Q: What surface of the target does this minibinder cover?

The target, a UspA domain-containing protein: MSKYRYVVAVDGSEWGERATQQAVNLAKKSGATVKLITVIPWSGYAPLTQQEIAMRPLEKHEEERVAREEILGQLVEKHKDSGVEFETAFYWGQPVEVIRDVVKRDRAHMIFVGRRGRSRVADLLMGSVANSLAHCVGIPIVLVP

The starting binder: DDFDVYTLEELERVFGSDLEDAPIFIFTVDENFDIDLFKILMDNALDQVREDPSMHDKFHIFLRDEDGNVLALVPKPPQ

Modelled complex:
Amino acid sequence: MSKYRYVVAVDGSEWGERATQQAVNLAKKSGATVKLITVIPWSGYAPLTQQEIAMRPLEKHEEERVAREEILGQLVEKHKDSGVEFETAFYWGQPVEVIRDVVKRDRAHMIFVGRRGRSRVADLLMGSVANSLAHCVGIPIVLVP
Amino acid sequence: DDFDVYTLEELERVFGSDLEDAPIFIFTVDENFDIDLFKILMDNALDQVREDPSMHDKFHIFLRDEDGNVLALVPKPPQ
């Protein structure tokens, strides 16, 4: 039987942890799988020195280890007793673009993201973030403080 | 029946303009609207308010149509 799939975008912060908790709470009721993703920012926008170019392979390996083990792995371990089925993946790129592509490719049914700071409700509902994701994917969006 | 329904203006008047403590669930009512998923979400919200009644004004489910009209559903306090 086909199950609902929830995608949660996390960044190692407490906002990502709370977004994951909300997805788990809903997944327990729906039987959905929860896919945790993290996006490692593409550093190609910054000027590069020769020293920075030489260090790129080591920095890439460490950033991928942090994403896999410290961000994604720790969240799965924290929720291991929930009964929810998890998947994890990390990606390099721009967060909004990566999230859009994952949601479409995986045919996700909901996307959970953390939200930081104070925002007016009208700005969230009518703002470019919600419209950008909604235009690209057509699925419910959950913003978790 | 178990939710109060507000326009966005009414919601801001009753609960204020900032929802710092609340998850925001945003559904677009279009040809892709999944009524079964929506019902699961509503039931989850009611269950959480039942377990912690102080949460009743902290769960907001927003329905947005393609024209930009917005309604907010807020769980009623437990009886």

A: It covers an exposed strand and the helices and loops on either side. The binder's second strand pairs with that strand, while its helices meet flanking hydrophobic patches edged with basic residues. All structures and outcomes here are computed predictions, untested by experiment.

Q: Binder Ser17, in the second helix, shares a backbone hydrogen bond with target Val121. After p.Ser17Trp, is binding tighter or looser?

A: Apparently neither; predicted binding is unchanged. Tryptophan keeps the bond and adds contact with target Arg120, Val121 and Ala122, to no evident benefit. The starting design remains the parent, which only a better candidate replaces.

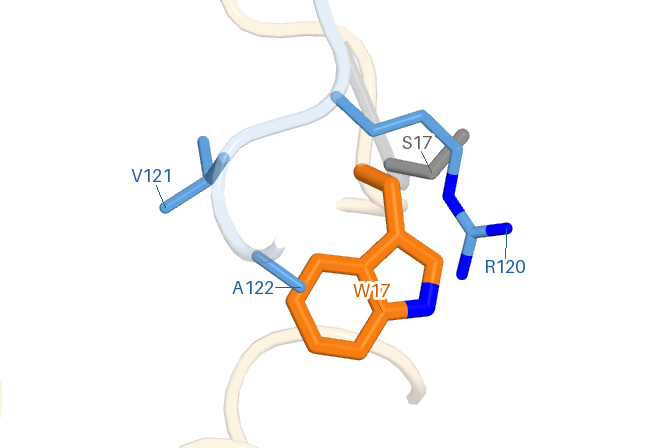
Mutation p.Ser17Trp, with the old side chain gray, the new one orange, and target Arg120, Val121 and Ala122 blue. Each close-up shows one of several predicted models, with close polar atoms joined by dashes; the text follows the consensus of the predictions, so the two can differ.

Q: Pro23, in the binder's pairing strand, rests against target Gln22 and Pro145. True or false: p.Pro23Leu would outperform the parent.

A: True, by a large predicted margin, and this becomes the parent. Leucine keeps both partners and reaches target Val142 and Val144, probably covering hydrophobic surface that proline leaves open.

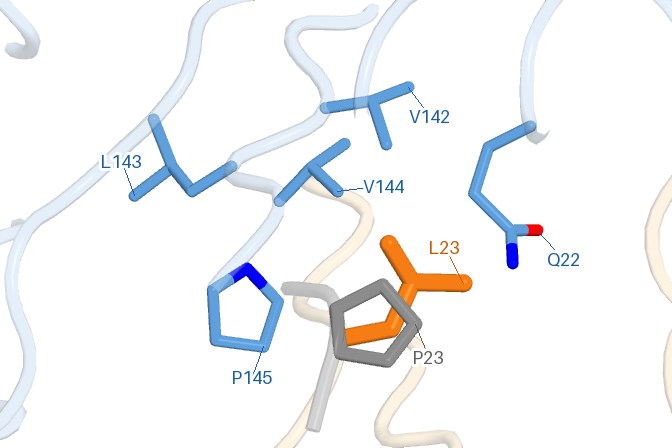
Mutation p.Pro23Leu beside target Gln22, Val142, Val144 and Pro145.

Q: Binder Phe27 lies against target Pro140. Would p.Phe27His strengthen binding?

A: No, it is predicted to weaken instead. Histidine still meets that proline, but a smaller, more polar ring likely suits it less.

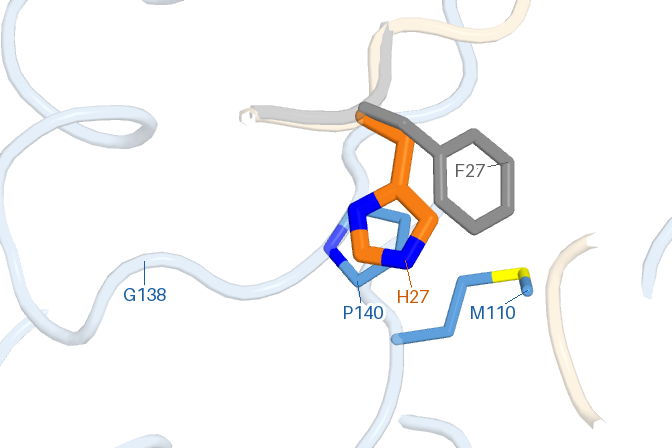
Mutation p.Phe27His near target Met110, Gly138 and Pro140.

Q: Asp34, in a binder loop, touches and hydrogen-bonds to target Tyr4. Is p.Asp34Lys positive, negative or null for affinity?

A: Strongly negative, as modelled. Lysine finds no stable partner, and binder Leu37 loses its backbone bond to the same tyrosine. Aspartate's short, hydrogen-bond-accepting side chain seems to anchor this region.

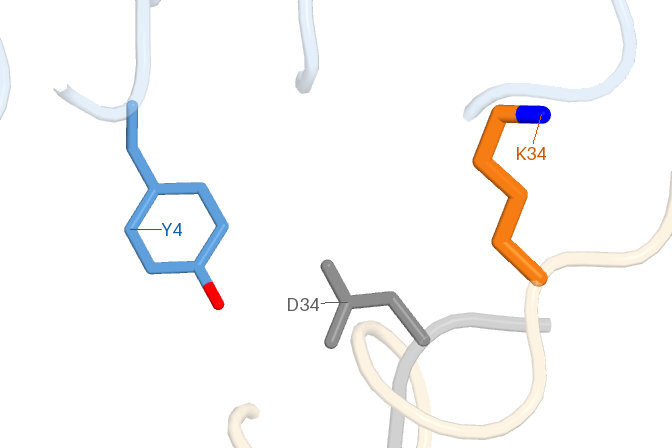
Mutation p.Asp34Lys with target Tyr4.

Q: Binder Leu23 contacts target Gln22, Val142, Val144 and Pro145. After p.Leu23Met, does the binder hold more or less tightly?

A: More tightly, the predictions suggest, so methionine is carried forward. It keeps those contacts except Val142, while binder Glu12 gains a hydrogen bond to target Val121's backbone. The flexible chain may fit more comfortably.

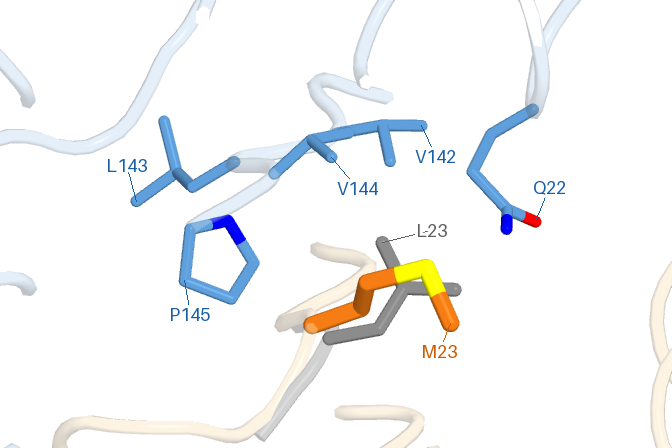
Mutation p.Leu23Met beside target Gln22, Val142, Val144 and Pro145.

Q: Binder Ala22's backbone bonds to target Arg115, and binder Ile24 pairs with and leans on target Leu143. True or false: p.Ala22Thr + p.Ile24Val would beat the parent.

A: False; it is expected to fall far short. Those contacts persist and threonine adds a bond to the arginine, but binder Leu8, Glu12 and Phe62 lose interactions with target Val121. That loosening may be the cost, though neither mutation can be singled out.

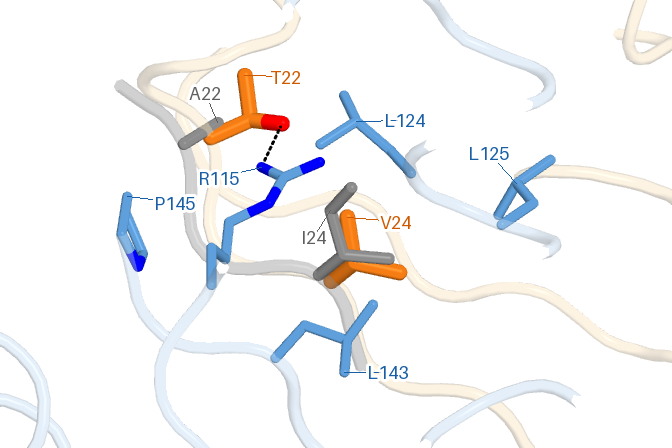
Mutations p.Ala22Thr + p.Ile24Val near target Arg115, Leu143 and Pro145.

Q: Binder Ile26 pairs with target Ile141 and touches target Leu125, while binder Asp34 holds target Tyr4. Would p.Ile26Val + p.Asp34Tyr bind more strongly?

A: No, computed binding is much weaker. Valine keeps the pairing but misses the leucine, and the new tyrosine meets target His109 instead of Tyr4. Either loss could contribute.

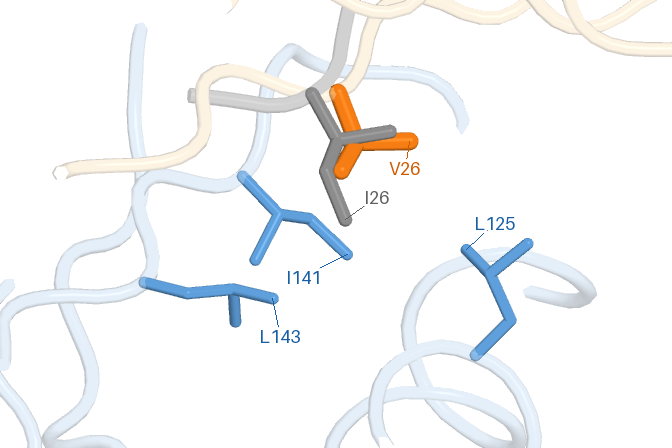
Mutation p.Ile26Val with target Leu125, Ile141 and Leu143.

Q: Binder Glu12 hydrogen-bonds to the backbone of target Val121 and Ala122, and binder Asp43 grazes target Lys29. How does p.Glu12Gly + p.Asp43Pro rate?

A: Negative for predicted affinity. Neither replacement keeps a lasting contact, and the binder shifts on the target. Both sit in helices, which glycine and proline tend to destabilize, so either may be responsible.

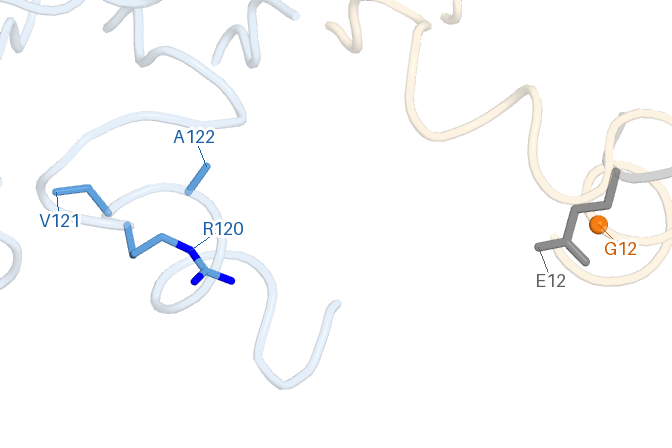
Mutation p.Glu12Gly with target Arg120, Val121 and Ala122.

Q: Binder Leu19 touches target Val121 and bonds through its backbone to target Arg115; binder Ile24 lies on target Leu143. After p.Leu19Ile + p.Ile24Phe, is binding tighter or looser?

A: Neither, in the prediction, so the parent stays. Isoleucine preserves leucine's contacts, and phenylalanine additionally reaches target Arg115, Val121 and Leu124. The contacts do not explain why no gain follows.

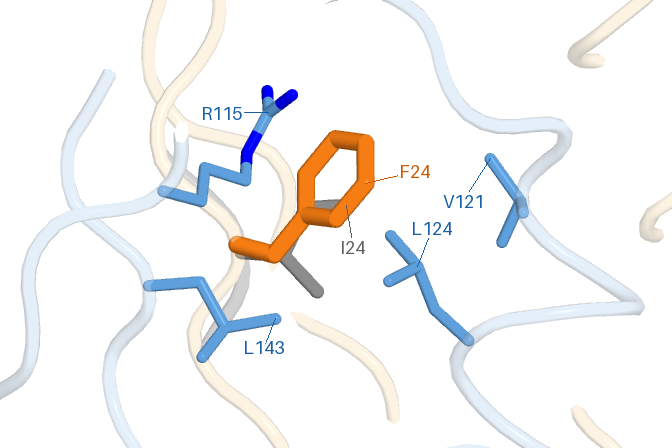
Mutation p.Ile24Phe among target Arg115, Val121, Leu124 and Leu143.

Q: Binder Ala22 makes its backbone bond to target Arg115 from a loop. True or false: p.Ala22Val would outperform the parent.

A: False, it is predicted to underperform. The bond survives, but binder Leu8 and Glu12 let go of target Val121. Valine, like threonine, branches near the backbone and may distort this loop.

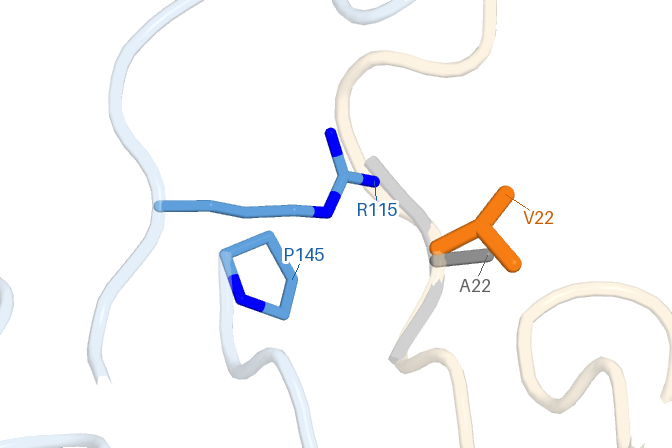
Mutation p.Ala22Val near target Arg115 and Pro145.

Q: If p.Asp34Trp replaced the binder aspartate that bonds to target Tyr4, would binding strengthen?

A: No, modelled binding weakens sharply. Tryptophan settles against target His109 instead. Every replacement tried here forfeits the bond to Tyr4, which is probably the shared problem.

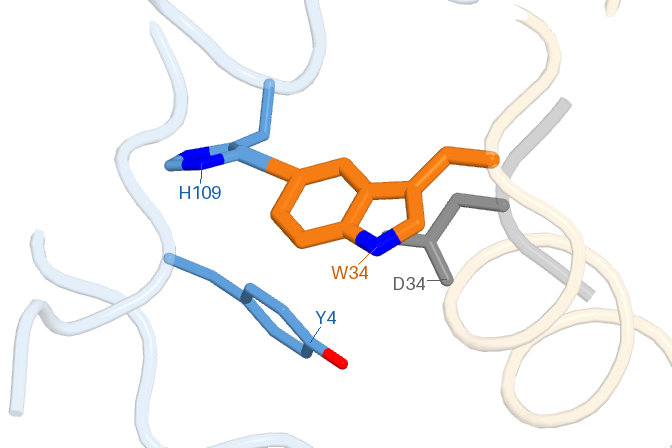
Mutation p.Asp34Trp with target Tyr4 and His109.

Q: Binder Glu20, in the second helix, lies along target Arg118. Is p.Glu20Ser positive, negative or null?

A: Negative, by prediction. Serine hydrogen-bonds to target Arg115 and Ser119 but leaves Arg118. A longer, acidic side chain may better suit this arginine-rich loop.

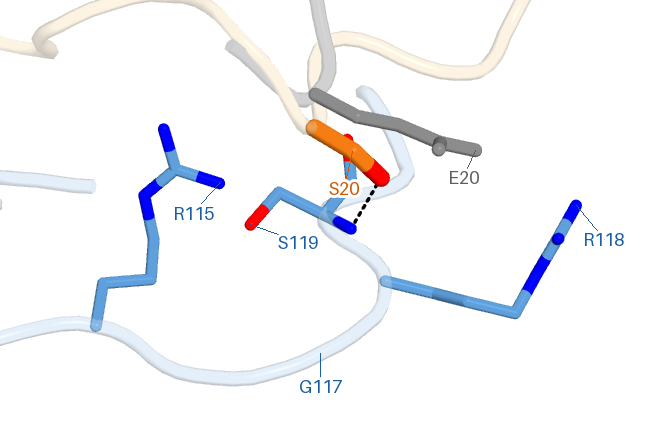
Mutation p.Glu20Ser near target Arg115, Arg118 and Ser119.

Q: Asn44, in the binder's third helix, touches target Leu26 and Lys29. After p.Asn44Phe, is the hold firmer or weaker?

A: Apparently neither; computed binding stays level. The ring adds target Asn25, but binder Leu37 leaves target Tyr6, among other losses that may offset it.

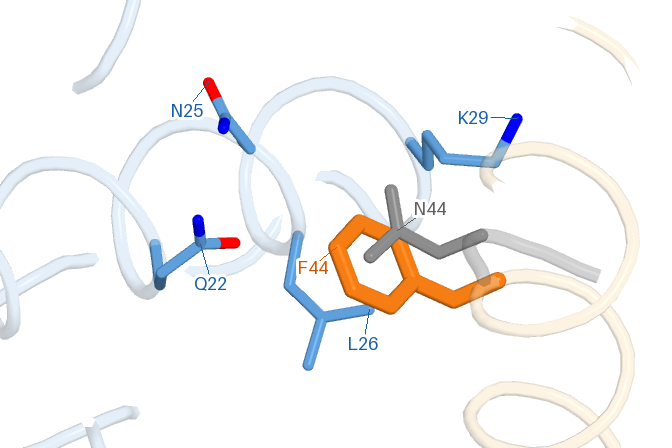
Mutation p.Asn44Phe beside target Asn25, Leu26 and Lys29.

Q: Leu8, in the binder's first helix, nestles against target Val121, Ala122 and Leu125. True or false: p.Leu8Glu would beat the parent.

A: False, weaker binding is expected. Glutamate makes no persistent contact, presumably because its charge is ill suited to that nonpolar patch.

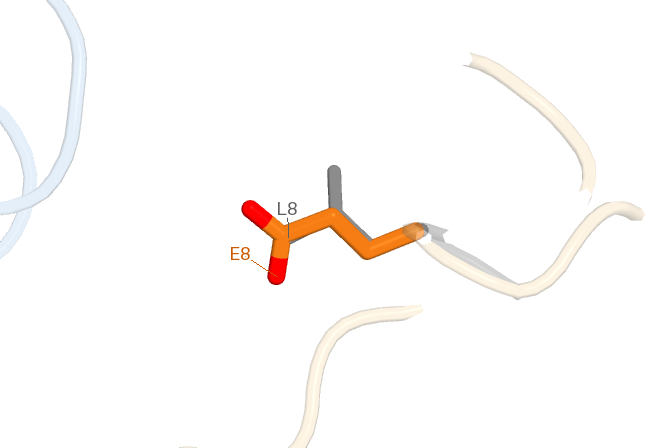
Mutation p.Leu8Glu, with the parent overlaid on the new pose and no target residue close enough to draw.

Q: Binder Leu19 meets target Val121 and Arg115. Would p.Leu19Trp strengthen binding?

A: No, predicted binding drops. The backbone bond to the arginine remains, but binder positions 8, 12 and 19 all lose the valine. Tryptophan is probably too bulky for a space that accepts leucine or isoleucine.

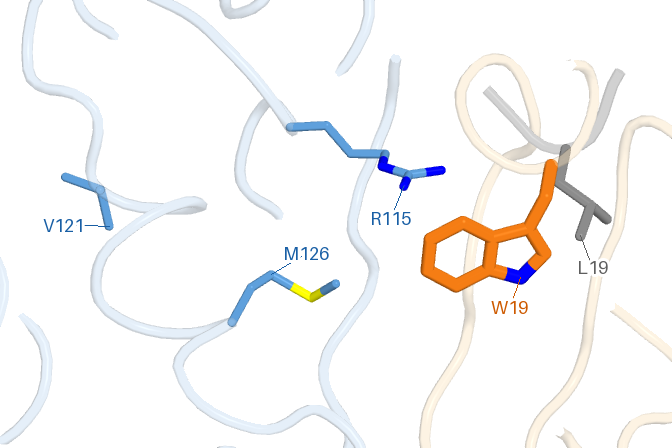
Mutation p.Leu19Trp near target Arg115, Val121 and Met126.

Q: Binder Thr28, in the pairing strand, has no regular target partner, and binder Leu41 just brushes target Leu26 and Met110. How does p.Thr28Pro + p.Leu41Val rate?

A: Positive for predicted affinity, and both mutations enter the parent. Proline fits against target Gly138, Ile139 and Pro140, while valine stays marginal and binder Ile40 gains target Leu26. The added packing plausibly helps, but neither mutation is assessed alone.

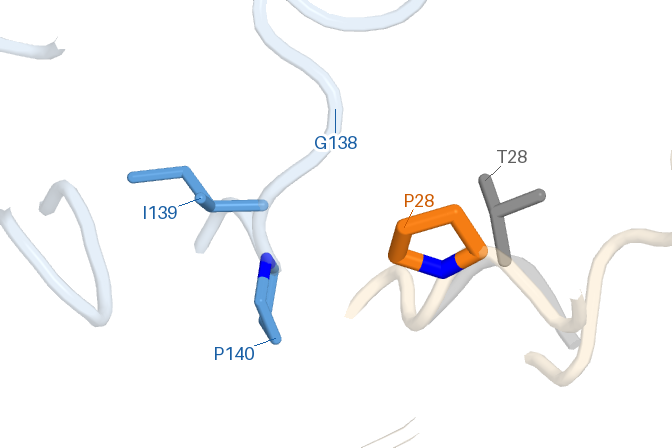
Mutation p.Thr28Pro beside target Gly138, Ile139 and Pro140.

Q: Binder Gln48, in the third helix, skims target Gln22 and Asn25. After p.Gln48Phe, is binding tighter or looser?

A: Neither, as modelled. Phenylalanine finds no consistent contact, so its ring likely buries little target surface.

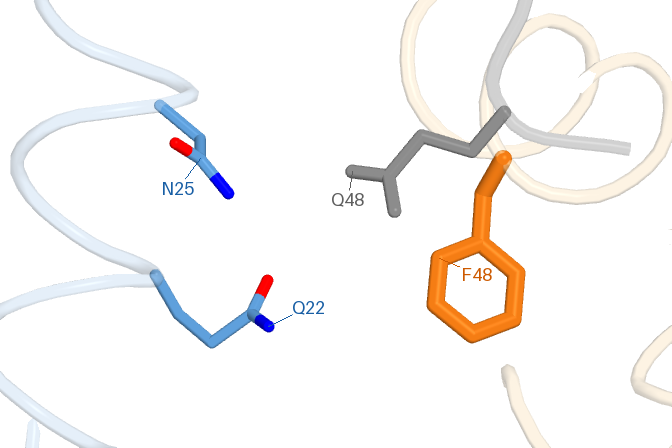
Mutation p.Gln48Phe with target Gln22 and Asn25.

Q: True or false: p.Gln48Met, replacing that same light touch on target Gln22 and Asn25, would outperform the parent.

A: False, the two are predicted to tie. Methionine also fails to engage, suggesting this position is peripheral.

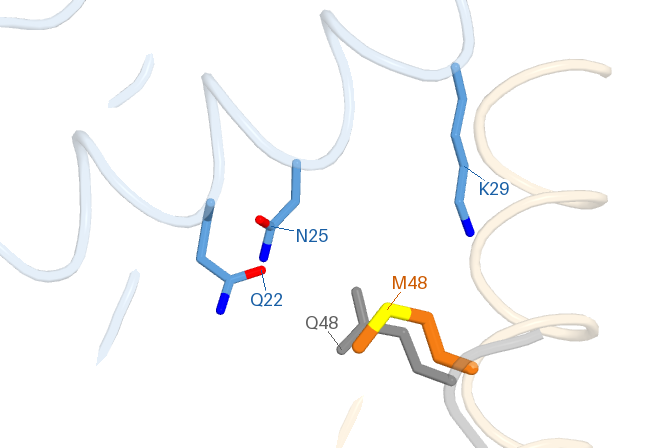
Mutation p.Gln48Met with target Gln22, Asn25 and Lys29.

Q: Which candidate is best overall?

A: The one carrying p.Pro23Met + p.Thr28Pro + p.Leu41Val. It is predicted to bind far better than the start, with a confidently modelled interface.

Its sequence: DDFDVYTLEELERVFGSDLEDAMIFIFPVDENFDIDLFKIVMDNALDQVREDPSMHDKFHIFLRDEDGNVLALVPKPPQ

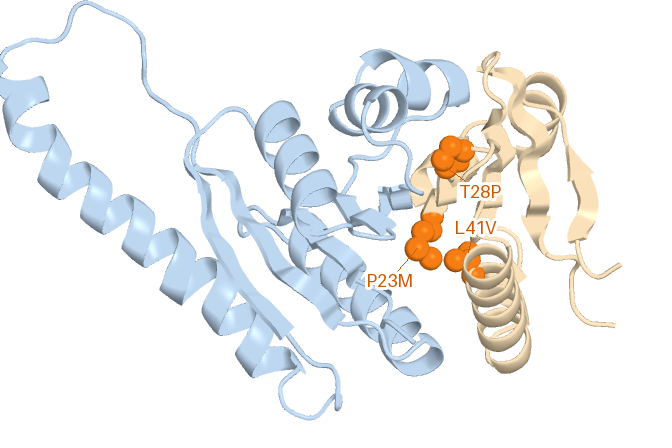
The final complex, with the target pale blue, the binder pale orange and side chains differing from the start as orange spheres.

Q: What does this target want from a binder?

A: The predictions favor a strand that pairs with target Ile141 and Leu143 through binder positions 26 and 24 and carries nonpolar side chains: methionine, or next best leucine, at 23, phenylalanine at 27, and proline at 28, assessed only alongside valine at helical position 41.

On one flank, they favor binder Asp34 bonding to target Tyr4. Nearby, binder Leu37 and Ile40 provide packing and Asp47 forms a salt bridge with target Lys29, though these positions go unvaried. On the other flank, they favor medium-sized aliphatic residues at binder positions 8 and 19, glutamate at 20 and a small alanine at 22, with backbone bonds to target Arg115.

They disfavor replacing binder Asp34, charge at 8, great bulk at 19, branching at 22 and, more tentatively, glycine or proline within the helices. Larger hydrophobic residues at 17, 44 and 48 bring no predicted gain, even where they add contacts.